Student: The target is the C1q domain-containing protein from Astyanax mexicanus.

Target sequence: ITILRMLMVCMCCSTGQTSIKTKHALSCVTVRPKVAFSAGIGPPQRILGPFNAETNLIYSKVLTNIGGAYNSHTGVFTAPVRGIYYIRFTGSEYGNTSNNIGVNLYKNEQILMHLGENGSDGLAKHISSGVTLELEAGDVVYTRLPEHYVLWGGPGFRTSFSGFLIFPM

Starting minibinder sequence: MTDREFEDILRGLRAGAPDEERADRALERAYARIVAGLATPREQRQANELTDAYIRYLRRRRQ

The predicted pose of the binder on its target:
Amino acid sequence: ITILRMLMVCMCCSTGQTSIKTKHALSCVTVRPKVAFSAGIGPPQRILGPFNAETNLIYSKVLTNIGGAYNSHTGVFTAPVRGIYYIRFTGSEYGNTSNNIGVNLYKNEQILMHLGENGSDGLAKHISSGVTLELEAGDVVYTRLPEHYVLWGGPGFRTSFSGFLIFPM
Amino acid sequence: MTDREFEDILRGLRAGAPDEERADRALERAYARIVAGLATPREQRQANELTDAYIRYLRRRRQ
């Protein structure tokens, strides 16, 4: 009986099919969580920064927030399940300043990545990077504008933050 | 956001018992003012302090 139950669970999980939520413990109980978000910094159009301290970036213009894991009030994505996630972040600036442009990507309280470009040439810039991350349930991912850096804010999702669950583990 | 509102929200976050909806709305308003260039340095520092506390709260609550 125990071995049969284990086999039933493994077969359901391997197919990735949605399980029926029932009182029967032997049902395939895997739910394929749907987690995806895309958000940008919205209007009004302007240069964000420079600021005298590293500043949290809130992408308040939400295009996608399936699963509700991105909080558009805080700019924080919280992984609802353990799994492998793809995260992408993009910054832009249109050459109206000599400040550097950039974005720091954080997991929990640790910086993972710095995306940046020197601004001294005064030219417009678009920079983007992505990463696959193994996250535990409750891990948080967010971005910050480095001290004295700038980014463009406005319509068009040119400064943006996105991610999705590739697969649960 | 008033200084009293800031202190109330920060205390709740640090104690692990925040009013999350109130904190969310206060942060939304604060960062909207920052993005619009209307925030003072004090208001910016307050928003950043609340965000830091909120991130620490979210991390702790997963335990």

All structures and binding outcomes here are computed predictions, not measurements.

On the binder's third helix, Ile55 rests against target Tyr142. Is binding better after Ile55Ala, or not?

Tutor: Not. It's predicted to be far worse, with no reliable placement of the binder. Alanine is probably too small to preserve the hydrophobic contact with that ring.

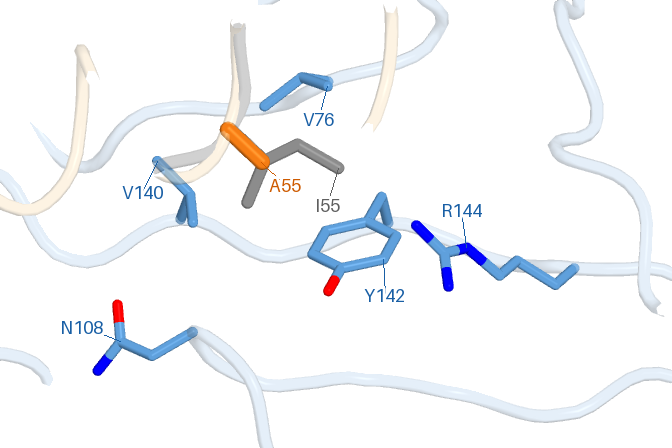
Ile55Ala laid onto the parent's pose near target Val140 and Tyr142, with the old side chain gray, the new one orange and target residues blue. Dashes in these pictures mark polar contacts in a single prediction; the text goes by what most predictions agree on, which may be fewer bonds.

Student: On the same helix, Leu58 touches target Val140. Would Leu58Pro help or hurt the interaction?

Tutor: Hurt, badly, in the prediction. No convincing bound arrangement emerges. Proline lacks the backbone hydrogen a helix needs, so it likely distorts the helix as well as removing leucine's contact.

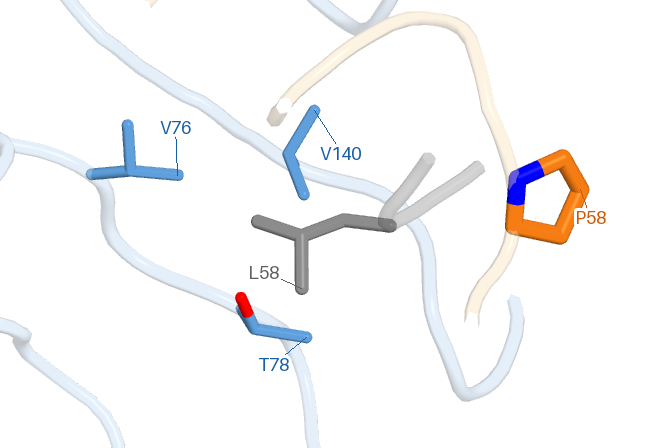
Leu58Pro near target Val76, Thr78 and Val140.

Student: Glu28, on the binder's second helix, hydrogen-bonds to target His73, while binder Arg59 touches target Asn108 and forms a salt bridge with Glu109. Can you tell me whether Glu28Tyr with Arg59Ser damages the interface?

Tutor: No, binding likely holds. Tyr28 still meets His73, and Ser59 meets Asn108. The hydrogen bond and salt bridge disappear, suggesting neither is essential. With no gain, the parent sequence stays.

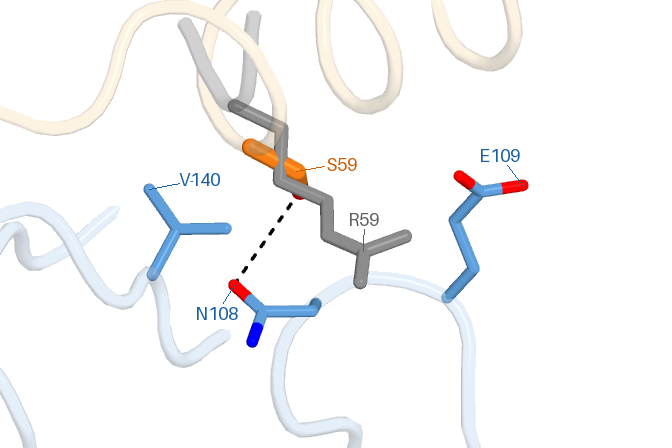
Arg59Ser near target Asn108 and Glu109.

Student: Binder Thr51, on the third helix, sits against target Asn56, and Ile55 against target Tyr142. Will the target be bound less tightly after Thr51Trp with Ile55Glu?

Tutor: Yes, far less tightly, by prediction, and the binder has no dependable position. Charge at a hydrophobic contact is a plausible cause, but tryptophan might also crowd the site.

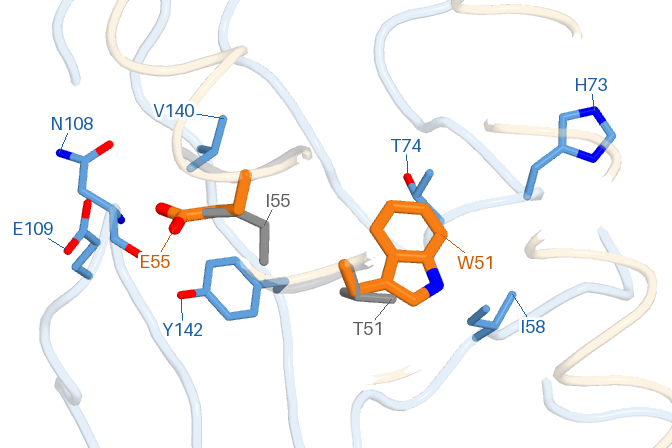
Thr51Trp and Ile55Glu laid onto the parent's pose near target Thr74, Val140 and Tyr142.

Student: Binder Thr51 touches target Asn56, while binder Arg56 only grazes target Glu109. Is binding better after Thr51Ser with Arg56Asp?

Tutor: No, it's computed to be far worse, without a trustworthy complex. Aspartate may repel Glu109, and serine gives up a methyl group, but their effects can't be separated.

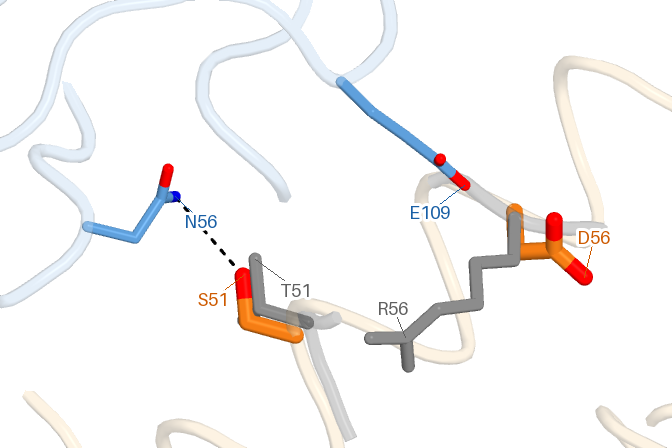
Thr51Ser and Arg56Asp near target Asn56 and Glu109.

Student: On the binder's second helix, Asp24 hydrogen-bonds to target Asn71 and leans on His73. Would Asp24Glu help or hurt?

Tutor: Help, with a large predicted gain, so this becomes the parent sequence. Glu24 keeps the Asn71 bond and touches target Thr74 instead of His73. Binder Ile55 adds contacts with target Asn108 and Val140, although Arg59 loses its salt bridge. The longer side chain may let the binder settle more snugly while keeping its hydrogen bond.

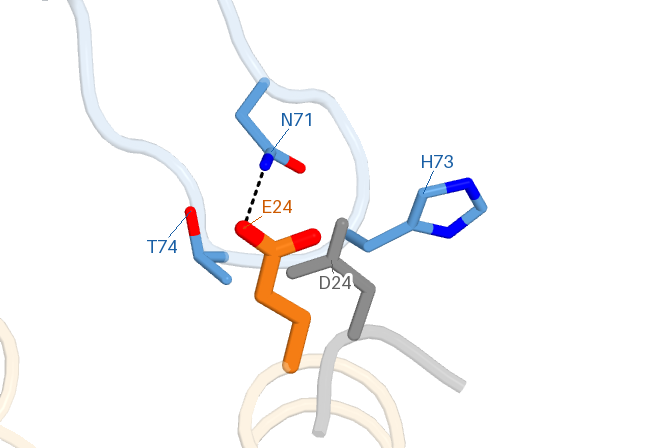
Asp24Glu near target Asn71, His73 and Thr74.

Student: Binder Thr51 now only brushes target Asn56 and Arg144. Can you tell me whether Thr51Gln damages the interface?

Tutor: No, it likely benefits binding, and it is carried forward. Gln51 hydrogen-bonds to both residues and lies against Asn56, while binder Arg59 regains its salt bridge. Glutamine seems to span a gap that threonine cannot.

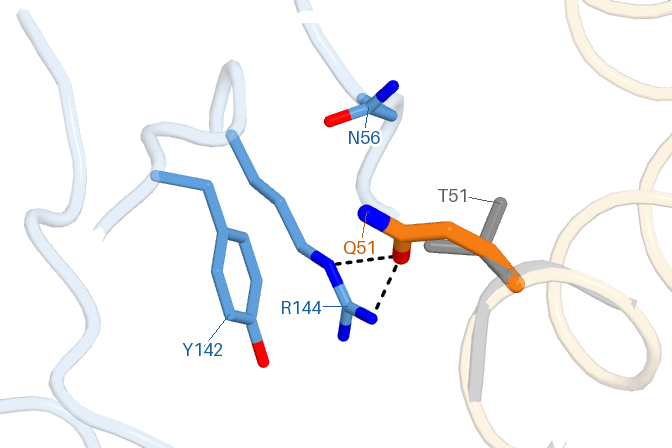
Thr51Gln near target Asn56, Tyr142 and Arg144.

Student: Binder Ile34, on the second helix, contacts target Phe51, and binder Tyr54, on the third, contacts target Thr74. Will the target be bound less tightly after Ile34Phe with Tyr54Leu?

Tutor: Yes, much less tightly, as modelled. Both contacts survive, and Phe34 also reaches target Thr55, but binder Tyr31 and Gln44 lose their hold on Thr55, and binder Val35 leaves target Phe51. The new ring may displace its neighbors, or leucine may replace tyrosine poorly.

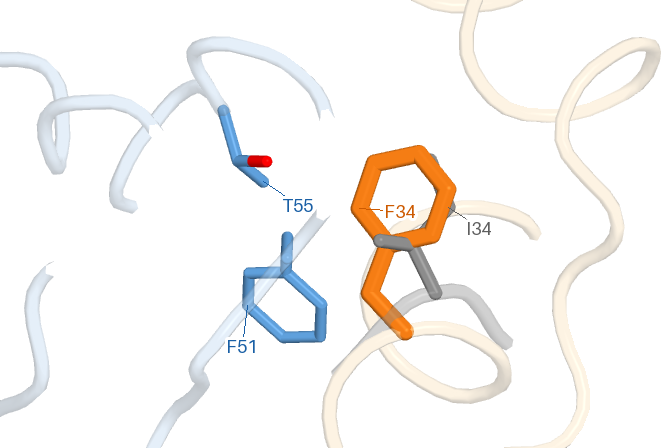
Ile34Phe near target Phe51 and Thr55.

Student: Binder Gln51 hydrogen-bonds to target Asn56 and Arg144, and binder Arg59 touches target Asn108 and pairs with Glu109. Is binding better after Gln51Phe with Arg59Leu, or not?

Tutor: Better, yes, in the prediction, and both changes enter the parent sequence. The binder's new Phe51 nestles among target Asn56, Val76, Tyr142 and Arg144. Leu59 lies along Asn108 and Glu109, and binder Arg62 gains a salt bridge to target Asp139. Broader packing probably outweighs the lost polar bonds, though neither change can be credited alone.

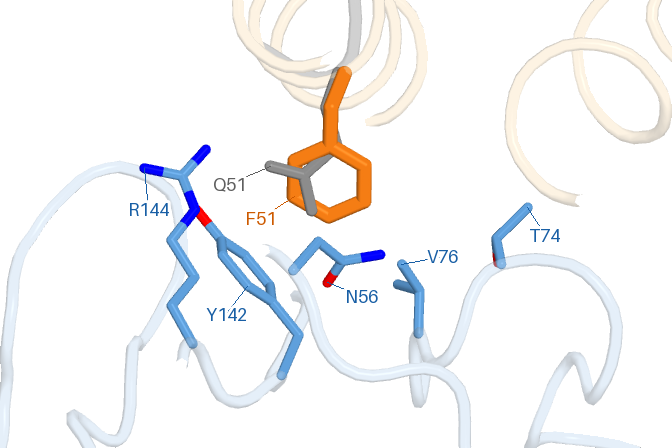
Gln51Phe near target Asn56, Val76, Tyr142 and Arg144.

Student: Binder Tyr31, on the second helix, covers target Thr55, Asn56 and Ile58, while binder Tyr54 meets target Thr74. Would Tyr31Trp with Tyr54Asn help or hurt?

Tutor: Hurt, according to the prediction. Trp31 keeps Ile58 but shifts to target Leu48 and Leu57, and Asn54 scarcely reaches Thr74. Both designs replacing Tyr54 fare worse, hinting that its ring matters, but each carries a second change.

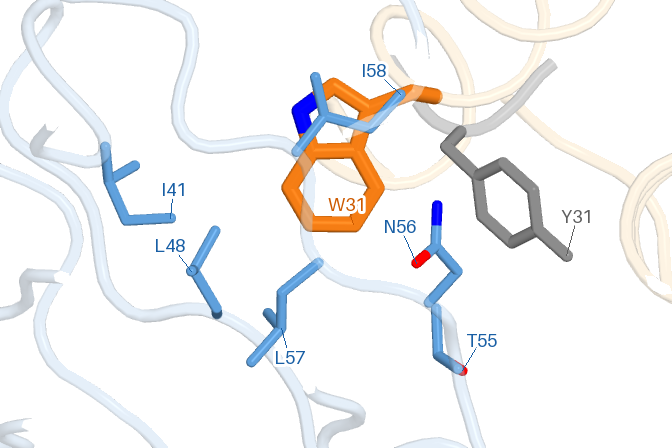
Tyr31Trp near target Leu48, Thr55, Asn56, Leu57 and Ile58.

Student: Binder Leu58 still rests on target Val140. Will the target be bound less tightly after Leu58Tyr?

Tutor: Yes, weaker binding is expected. Tyr58 contacts target Thr78 instead, so the larger ring probably doesn't fit where leucine sits.

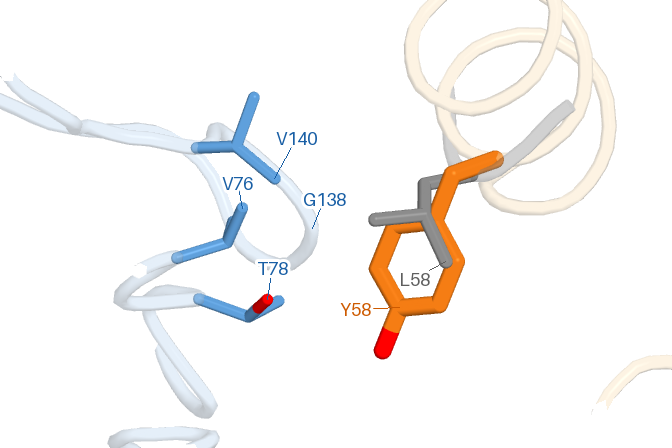
Leu58Tyr near target Thr78 and Val140.

Student: Leu27, on the binder's second helix, only skims target Ile58. Can you tell me whether Leu27Met damages the interface?

Tutor: No, binding likely holds. Met27 just grazes target Thr74, and binder Gln44 loses hydrogen bonds to target Ala53 and Thr55. Neither side chain at 27 seems to contribute much, and leucine stays.

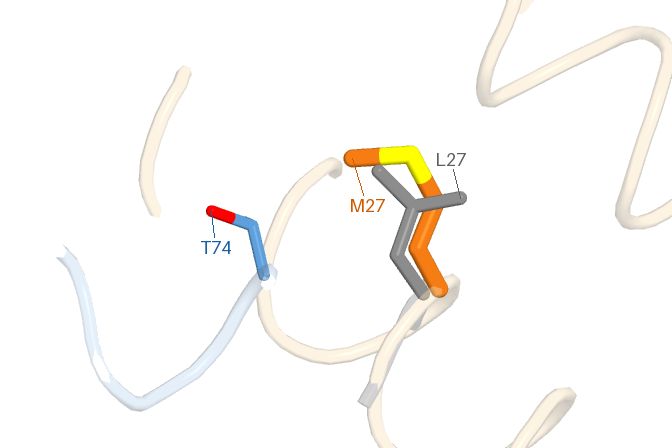
Leu27Met near target Thr74.

Student: Binder Tyr31 lies over target Thr55, Asn56 and Ile58, and binder Ile34 against target Phe51. Is binding better after Tyr31His with Ile34Ala?

Tutor: Not better; it's predicted to be about the same, so neither is kept. His31 touches target Leu57 and Ile58 and hydrogen-bonds to the Ile58 backbone, while Ala34 still reaches target Phe51. The new bond may offset losses, which again include those Gln44 bonds.

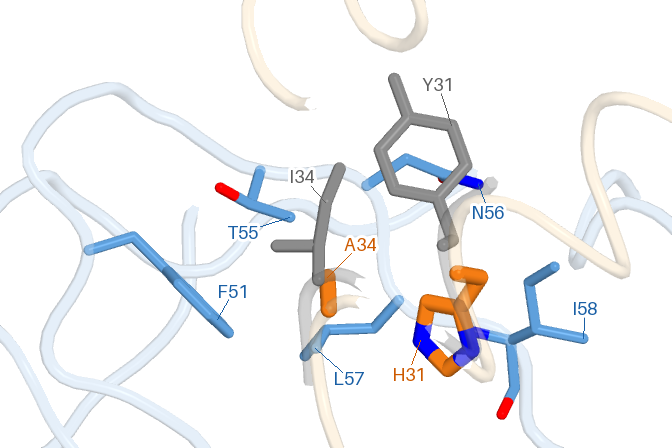
Tyr31His and Ile34Ala near target Phe51, Leu57 and Ile58.

Student: At the end of the binder's third helix, Arg62 touches target Gly138 and forms a salt bridge with Asp139. Would Arg62Phe help or hurt?

Tutor: Neither, really, as modelled. Phe62 lies against target Ala137 and Gly138, perhaps making up for the salt bridge through packing. The parent sequence keeps arginine.

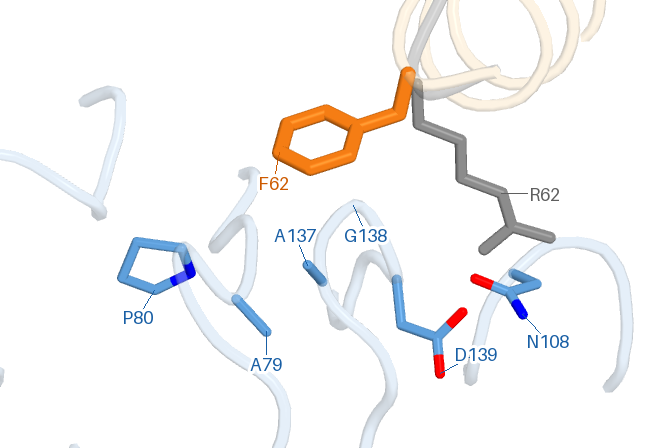
Arg62Phe near target Ala137, Gly138 and Asp139.

Student: Arg25, on the binder's second helix, hydrogen-bonds to target His73. Can you tell me whether Arg25Leu damages the interface?

Tutor: No, binding likely stays level. Leu25 hardly reaches His73, so that bond appears dispensable. The change isn't adopted.

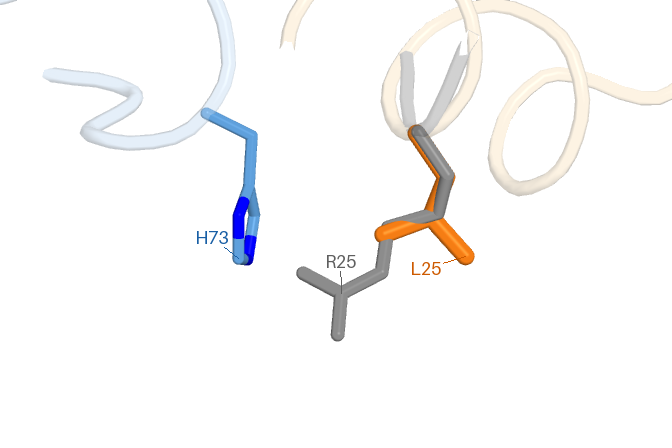
Arg25Leu near target His73.

Student: Binder Glu28 both touches and hydrogen-bonds to target His73. Will the target be bound less tightly after Glu28Asp?

Tutor: No, about equally tightly, by prediction. Asp28 keeps both interactions, so the shorter acid apparently reaches well enough. Glu28 remains.

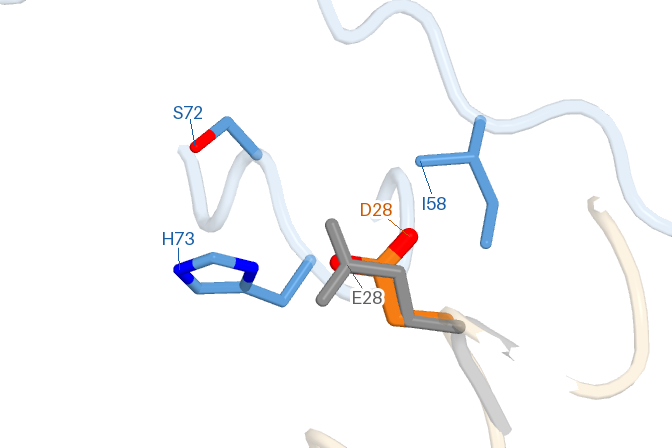
Glu28Asp near target Ile58, Ser72 and His73.

Student: Which design is best overall?

Tutor: The one carrying Asp24Glu, Thr51Phe and Arg59Leu. It is predicted to bind far better than the starting sequence, and its interface is modelled with confidence.

Final sequence: MTDREFEDILRGLRAGAPDEERAERALERAYARIVAGLATPREQRQANELFDAYIRYLLRRRQ

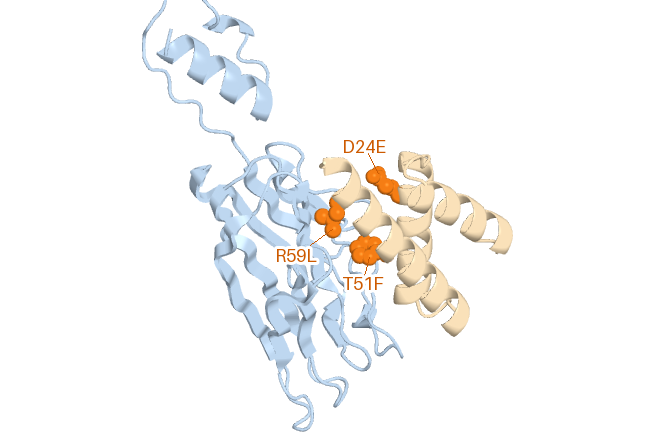
The whole final complex, with the target pale blue, the binder pale orange and side chains that differ from the start as orange spheres.

Student: What does this target want from a binder?

Tutor: The predictions favor a hydrophobic face on the third helix, laid against the target strands bearing Val76, Val140 and Tyr142. Binder Ile55 and Leu58 appear central, and both suit branched, nonpolar side chains. Position 51 rewards reach toward target Asn56 and Arg144: glutamine improves on threonine, and phenylalanine paired with Leu59 does better still.

On the second helix, they favor glutamate at 24, reaching target Asn71 and Thr74. Binder Tyr31 and Ile34 extend the packing, though smaller residues are tolerated there together. Binder positions 25, 27, 28 and 62 accept the substitutions tried.

The predictions argue against alanine at 55 and proline or tyrosine at 58. Less certainly, because these changes come in pairs, they also disfavor acids at 55 or 56, serine or tryptophan at 51, larger residues at 31 or 34, and replacing Tyr54.